Designing a nanobody against a bacterial DUF3303 family protein

The target is a bacterial DUF3303 family protein, or possibly one domain of it: MLHMVITRHSPESCPGREGNESVHPCLTSMEEFMKQRGVGIVGRWADPPAHVNYMVLDAPNAHVIQELFMESGLFAYTVTDIRPILSMDEQP

The starting binder is a nanobody, numbered sequentially along its chain: QVQLVESGGGLVQAGGSLRLSCAASGRSISDLAVGWFRQAPGKERDIVAAIDENGDYTYYADSVKGRFTISRDNAKNTVYLQMNSLKPEDTAVYYCNANSGNISGSEPYNSWGQGTQVTVSS

Co-folded model of the target and the binder:
Amino acid sequence: MLHMVITRHSPESCPGREGNESVHPCLTSMEEFMKQRGVGIVGRWADPPAHVNYMVLDAPNAHVIQELFMESGLFAYTVTDIRPILSMDEQP
Amino acid sequence: QVQLVESGGGLVQAGGSLRLSCAASGRSISDLAVGWFRQAPGKERDIVAAIDENGDYTYYADSVKGRFTISRDNAKNTVYLQMNSLKPEDTAVYYCNANSGNISGSEPYNSWGQGTQVTVSS
Repeated sequence: MLHMVITRHSPESCPGREGNESVHPCLTSMEEFMKQRGVGIVGRWADPPAHVNYMVLDAPNAHVIQELFMESGLFAYTVTDIRPILSMDEQP
Repeated sequence: QVQLVESGGGLVQAGGSLRLSCAASGRSISDLAVGWFRQAPGKERDIVAAIDENGDYTYYADSVKGRFTISRDNAKNTVYLQMNSLKPEDTAVYYCNANSGNISGSEPYNSWGQGTQVTVSS
């Protein structure tokens, strides 16, 4: 099932800011845990001036995605919204 | 305003136990996920354990599985980390984090406590 995943971080928590190196292992762990759980990445987009990232993930449900953010520790550095979505282009 | 205050840290001998508390004020934690993190000197802050809003999902880092237990008491607005069979490697400042995970909800929330020192002597 597809999910739109919108993550926001503060300018102070930005992964690109000096002093915020603790976020990088969380991002790496998130990608590894997605593979282990069989969560597919359909696409990822960044809006760096807005400090927002968008992902479309293929997961069994939103709870699995929330668990990935918790397991990676990434939830502590972002505020995340997870919404189930449907592909309009995959209908016959 | 929301504030998280950790307590229960201290000096303990290896093999001992401590119970950390993360008490929230100014907001109920009943709709927040909570995690315990730790930071040893010269290292990055690492996740130790986490619990979801309902207590239905818990996560533990491999290094603490079987020794640490996270729990929540929403009536007391508090999350606990029971730490048993402590090792010198567990020495760190322990932080709690509470997160709403919902940007479009009524009020997004992400906050850290100030930390509590845990020192495990051999």

All structures and binding effects here are computational predictions, and none was measured in an experiment.

The first variant carries the binder mutations Asp52Ser + Tyr57His + Pro108Asn, and it ranks far lower than the starting design. In that design, two CDR2 residues lie against a target helix: Asp52 touches Met70, while Tyr57 rests on Glu67 and Met70 and hydrogen-bonds to Glu71. Pro108, in CDR3, only grazes the target's Val79. The variant cannot be placed reliably on the target, so its contacts are unknown. A shorter histidine might fail to span the helix as tyrosine does, but the three effects cannot be separated here. The starting design remains the reference, the best design so far, on which each new variant is built and against which it is judged.

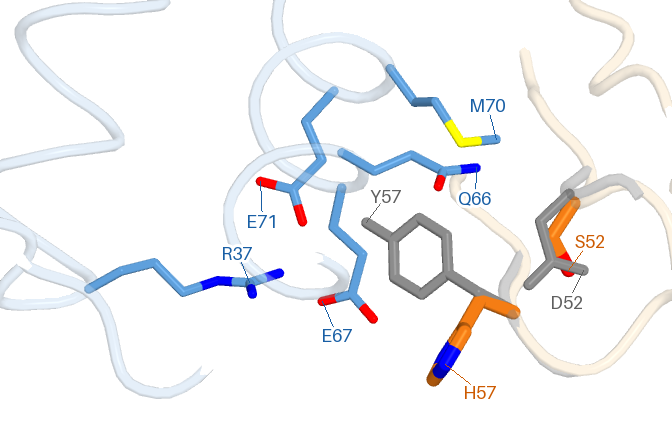
Tyr57His and Asp52Ser are laid onto the earlier pose near target Arg37, Gln66, Glu67, Met70 and Glu71, with old side chains gray, new ones orange and target residues blue. In every panel, a dashed line is a polar contact in that particular model; only those that persist from model to model count as bonds in the text.

Glu53Gln, in CDR2, leaves computed binding about the same. Both glutamate and glutamine hydrogen-bond to the target's Gln66. That partner is a neutral amide, which suggests that the contact needs a polar group but no negative charge. The reference keeps Glu53.

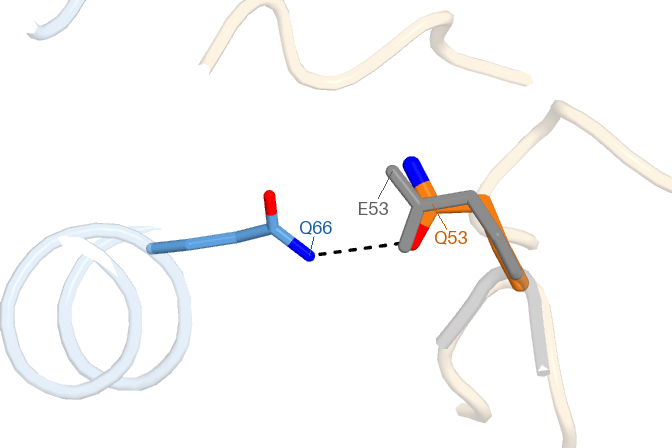
Glu53Gln is shown beside target Gln66.

Asn102Ser, in CDR3, comes out ahead in the prediction. The asparagine only skims Val79, Thr80 and Asp81 on a target strand. The serine settles against Thr80 and Ile82 and hydrogen-bonds to the backbone of Thr80, while its own backbone bonds to the target's Gln66 and to the backbone of Ile82. A likely explanation is that the smaller side chain lets the loop approach closely enough for main chain to pair with main chain. This variant becomes the reference.

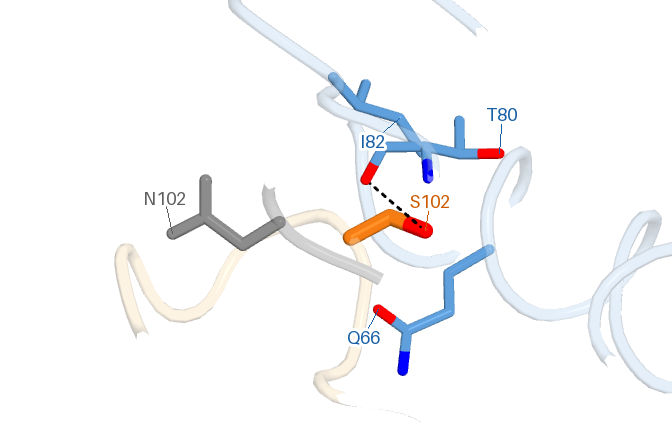
Asn102Ser is shown with target Gln66, Thr80 and Ile82, with the old binder laid onto the new pose.

With Pro108Tyr, also in CDR3, computed binding goes down. Pro108 now rests against the target's Val79, and tyrosine does too. The difference appears elsewhere in the loop, where Ser102 loses its hold on the target's Thr80 and its backbone bond to Gln66. Proline restricts backbone motion, so it may help keep CDR3 in the shape those contacts require. Pro108 stays.

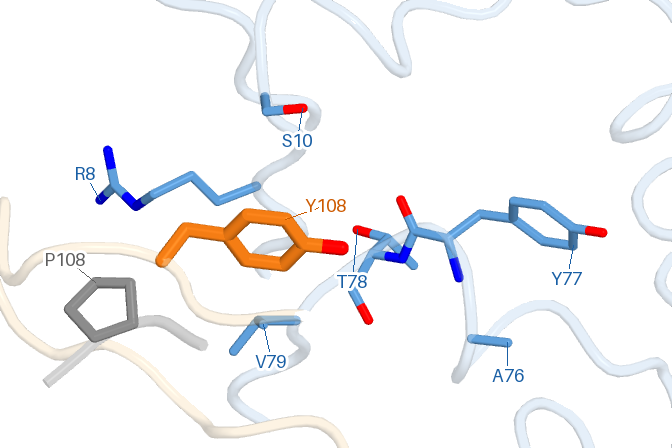
Pro108Tyr is shown near target Arg8, Ser10 and Ala76 through Val79, with the old binder laid onto the new pose.

Tyr57Phe + Tyr59Phe + Ser102Ile is predicted to diminish binding greatly. No dependable bound arrangement emerges, so we can reason only from the reference. In CDR2, Phe57 lacks the hydroxyl with which tyrosine can bond to the target's Glu71, and Phe59 removes another hydroxyl near that same glutamate. Ile102 puts a branched hydrocarbon where serine fits closely against the target's Thr80 and Ile82. Lost polar contact and crowding are both plausible causes, and none of these mutations is kept.

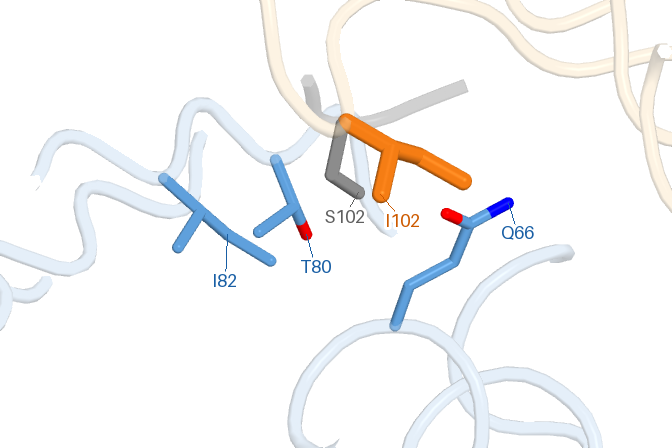
Ser102Ile is shown with target Gln66, Thr80 and Ile82.

The variant Ala33Trp + Tyr59Lys + Asn97Ile ranks lower than the reference. In CDR1, Ala33 touches only the target's Met70, whereas tryptophan also reaches Gln66 and Phe75. Lys59 keeps the contact with target Glu71, and Ile97 in CDR3 touches Phe75 as well as Ala76. The surrounding interface shifts. Ser102 gains a main-chain bond with target Thr80, and binder Asn110 and Trp112 add contacts, but Ser102 loses its bond to Gln66 and its packing against Ile82, and framework Ile47 leaves the target's Gly73. Extra contact in one place may thus cost fit in another, although no single mutation can be blamed. The reference is unchanged.

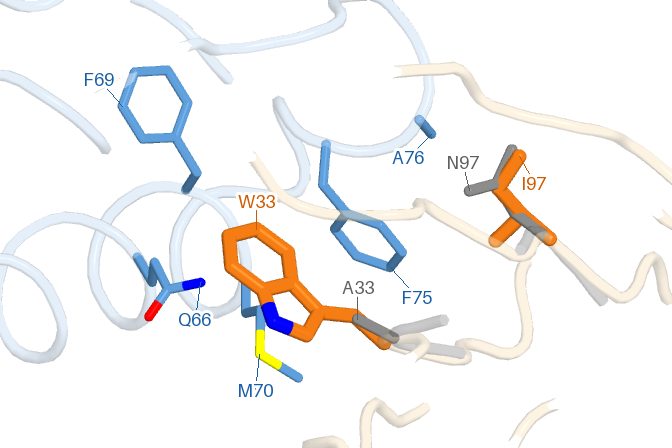
Ala33Trp and Asn97Ile are shown among target Gln66, Phe69, Met70, Phe75 and Ala76.

Tyr57Trp comes out about level in the prediction. Tryptophan lies across the target's Glu67, Met70 and Glu71 but lacks tyrosine's hydrogen bond to Glu71. Its broader ring may compensate for that loss, and the bond appears dispensable at least in this setting. Tyr57 is retained.

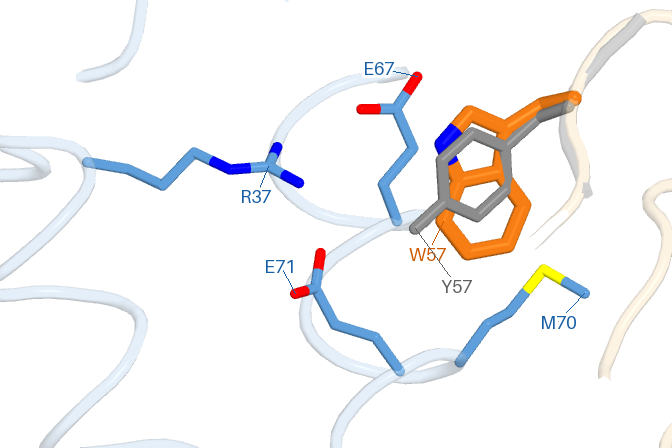
Tyr57Trp is shown with target Arg37, Glu67, Met70 and Glu71.

Tyr57Phe + Ser102Glu + Tyr109Phe is expected to hurt binding. Phe57 covers the same helix residues that tryptophan does, again without the hydrogen bond, and CDR3 position 109 only brushes the target's Val79 with either ring. The clearest change is at 102, where glutamate gives up serine's hydrogen bonds and makes only glancing contact with target Thr80 and Asp81. A longer, negative side chain near an aspartate is a reasonable suspect, though this variant does not isolate it. All three mutations are dropped.

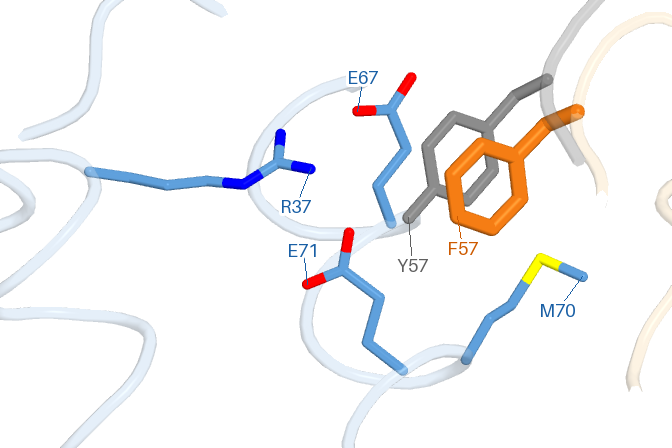
Tyr57Phe is shown with target Arg37, Glu67, Met70 and Glu71.

Ala33Ile is predicted to boost binding. Where alanine reaches only the target's Met70, isoleucine meets Gln66, Met70 and Phe75, and the binder's Tyr57 now also leans against Glu71. Methionine and phenylalanine offer a nonpolar surface, and isoleucine probably fills space over it that a methyl group leaves empty. Tryptophan reaches the same residues in the earlier, lower-ranked variant, where either its bulk or its companion mutations may explain the difference. Ile33 joins Ser102 in the reference.

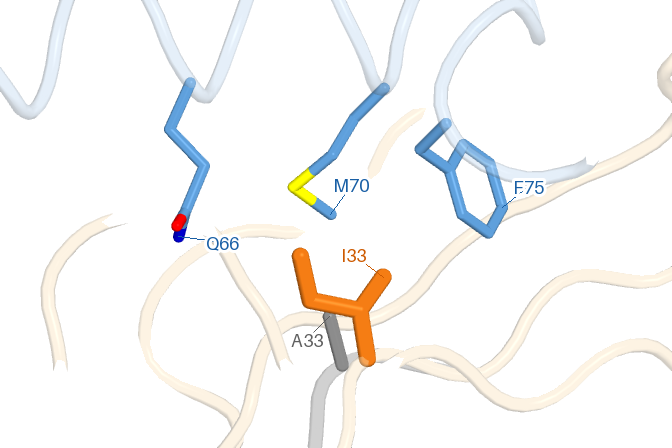
Ala33Ile is shown with target Gln66, Met70 and Phe75.

Ser104Asn makes no appreciable difference to computed binding. Neither residue keeps a lasting contact with the target, so this exchange of small polar side chains in CDR3 presumably has little to act on. It is not carried forward.

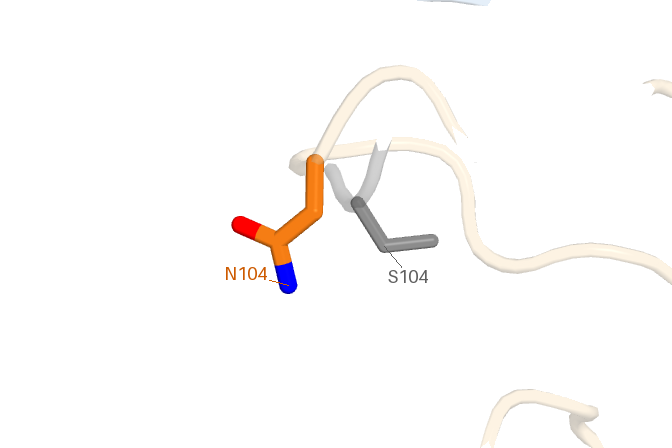
Ser104Asn is shown with no target residue close enough to be drawn.

The Tyr59Arg variant ranks alongside the reference. Tyrosine touches the target's Glu71, while arginine touches both Met70 and Glu71 and hydrogen-bonds to the Glu71 backbone. The binder's Asn97 also gains a bond to the backbone of target Ala76. These added contacts do not explain the flat outcome, and Tyr59 remains in the reference.

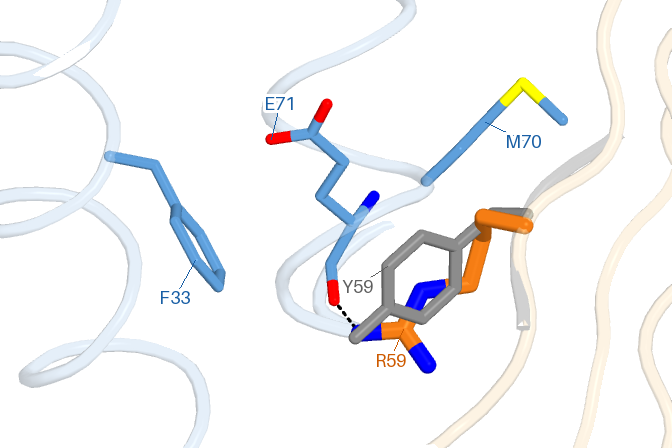
Tyr59Arg is shown with the target's Phe33, Met70 and Glu71.

Ile103Leu, in CDR3, is expected neither to help nor to hurt. Both side chains sit against Ala62, His63 and Gln66 on the target helix. They are equal in size and similarly nonpolar, so this patch seems indifferent to where the chain branches. Ile103 stays.

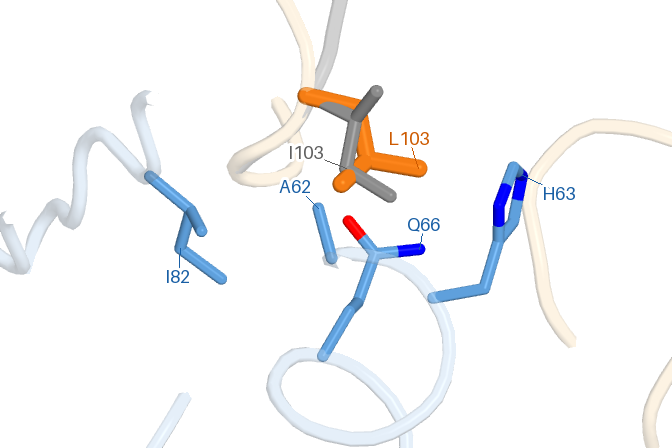
Ile103Leu is shown with target Ala62, His63, Gln66 and Ile82.

With Ile33Ser, computed binding goes down sharply. Serine still touches the target's Phe75 but no longer reaches Gln66 or Met70. The loss spreads to CDR3, where Ser102 gives up its backbone bonds to target Gln66 and Ile82, and Ile103 parts from Ala62. Taken with the alanine comparison, this suggests that a substantial nonpolar side chain at 33 both covers the helix and steadies the neighboring loop. The reference keeps Ile33.

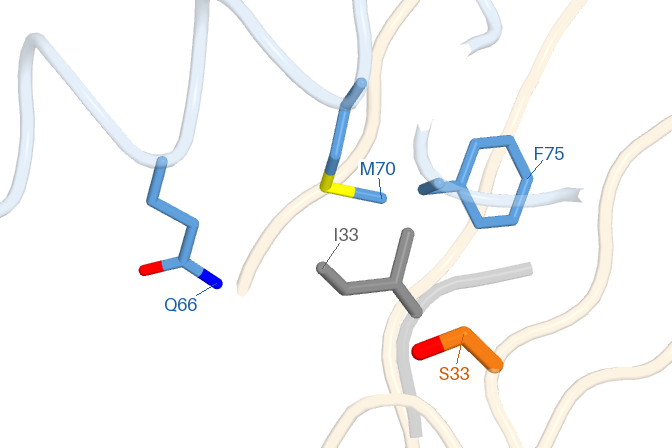
Ile33Ser is shown with target Gln66, Met70 and Phe75.

Glu53Leu + Tyr57Asn + Asn99Ile comes out far behind in the prediction. Its position on the target is too uncertain for contacts to be read. In the reference, Glu53 bonds to target Gln66, Tyr57 covers Glu67, Met70 and Glu71, and Asn99 in CDR3 bonds to the backbone of Phe75 and Thr78. Leucine and isoleucine side chains cannot form hydrogen bonds, and asparagine cannot supply an aromatic ring's surface. Any of these changes could contribute, and the variant is set aside.

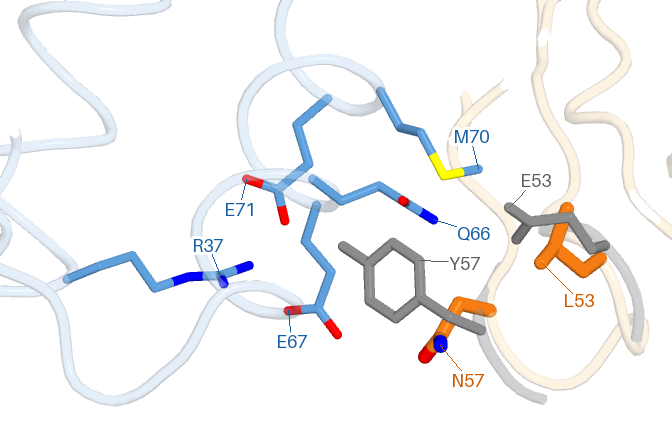
Tyr57Asn and Glu53Leu are shown with target Arg37, Gln66, Glu67, Met70 and Glu71.

Asp52Ser on its own ranks about the same as the reference. Serine touches the target's Met70 just as aspartate does, a contact with no obvious need for charge. This points toward Tyr57His or Pro108Asn as the source of the first variant's large drop, although the background has changed and mutations can interact. Asp52 is retained.

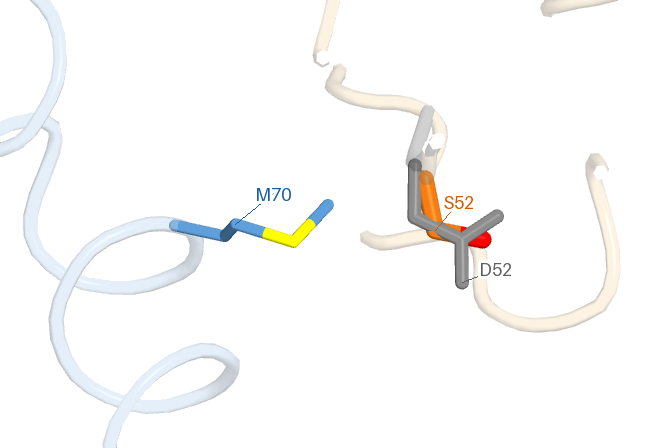
Asp52Ser is shown beside target Met70.

Computed binding holds steady with Glu53Asp. The shorter acid still hydrogen-bonds to the target's Gln66, and the binder's Asn97 picks up a bond to the backbone of Ala76. Glutamate, glutamine and aspartate all fare alike here, so length and charge seem adjustable among residues that can reach Gln66. The reference keeps Glu53.

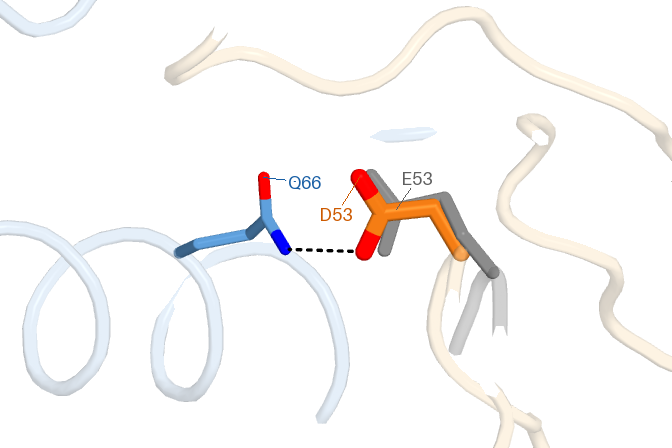
Glu53Asp is shown beside target Gln66.

Ala50Ser + Tyr59Ala + Tyr109Phe ranks higher than the reference. In CDR2, Ala50 touches the target's Phe75. Serine keeps that contact, adds one with Met70 and hydrogen-bonds to the Met70 backbone. Ala59 still touches target Glu71 without a ring, and Phe109, like tyrosine, only grazes Val79. Elsewhere, the binder's Asn110 loses its bond to the backbone of Thr78. A small hydroxyl satisfying a backbone group beside a nonpolar patch is an attractive explanation, but no variant tests Ser50 alone, so the credit belongs to the set. All three are carried forward.

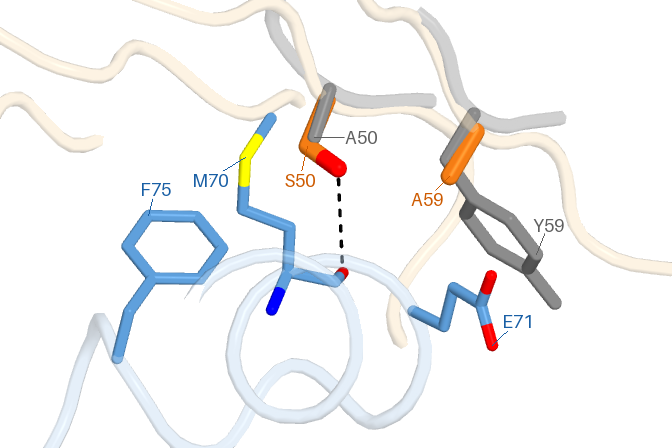
Ala50Ser and Tyr59Ala are shown with target Met70, Glu71 and Phe75.

The best design overall carries Ala33Ile + Ala50Ser + Tyr59Ala + Asn102Ser + Tyr109Phe. It comes out far ahead of the starting nanobody in the prediction, and its interface is modelled with confidence.

Its sequence is: QVQLVESGGGLVQAGGSLRLSCAASGRSISDLIVGWFRQAPGKERDIVASIDENGDYTAYADSVKGRFTISRDNAKNTVYLQMNSLKPEDTAVYYCNANSGSISGSEPFNSWGQGTQVTVSS

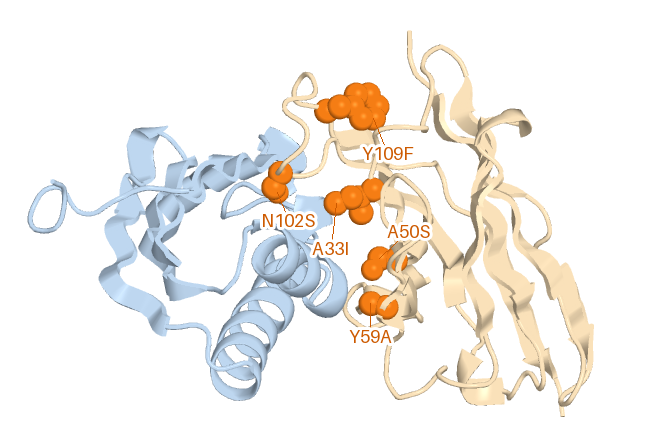
The whole final complex is shown with the target pale blue, the binder pale orange and the side chains that differ from the start as orange spheres.

The predictions favor a binder that covers the target's Met70 and Phe75 while bringing CDR3 close to the strand at Thr80 and Ile82. The clearest preferences, each supported by a single mutation, are nonpolar isoleucine at binder position 33, small serine at 102 and proline over tyrosine at 108. Around these, the predictions accept tyrosine or tryptophan at 57, a hydrogen-bonding partner for target Gln66 at 53, and isoleucine or leucine at 103. Ser50, Ala59 and Phe109 are favored as a group, while 52 and 104 tolerate small polar replacements.

The modelled interface also rests on binder Asn99 and Asn110, whose amides suit the exposed target backbone around Phe75, and on framework residues whose importance is untested: Phe37, Ile47 and Trp112 over the target's Gly73 to Tyr77 stretch, and Glu44 and Arg45 at its Ser22. The predictions argue against shrinking position 33, and against added bulk that disturbs the backbone contacts of Ser102. With less certainty, because the mutations come in combinations, they also argue against larger or acidic side chains at 102, smaller ones at 57, and hydrocarbons in place of the hydrogen-bonding residues at 53 and 99.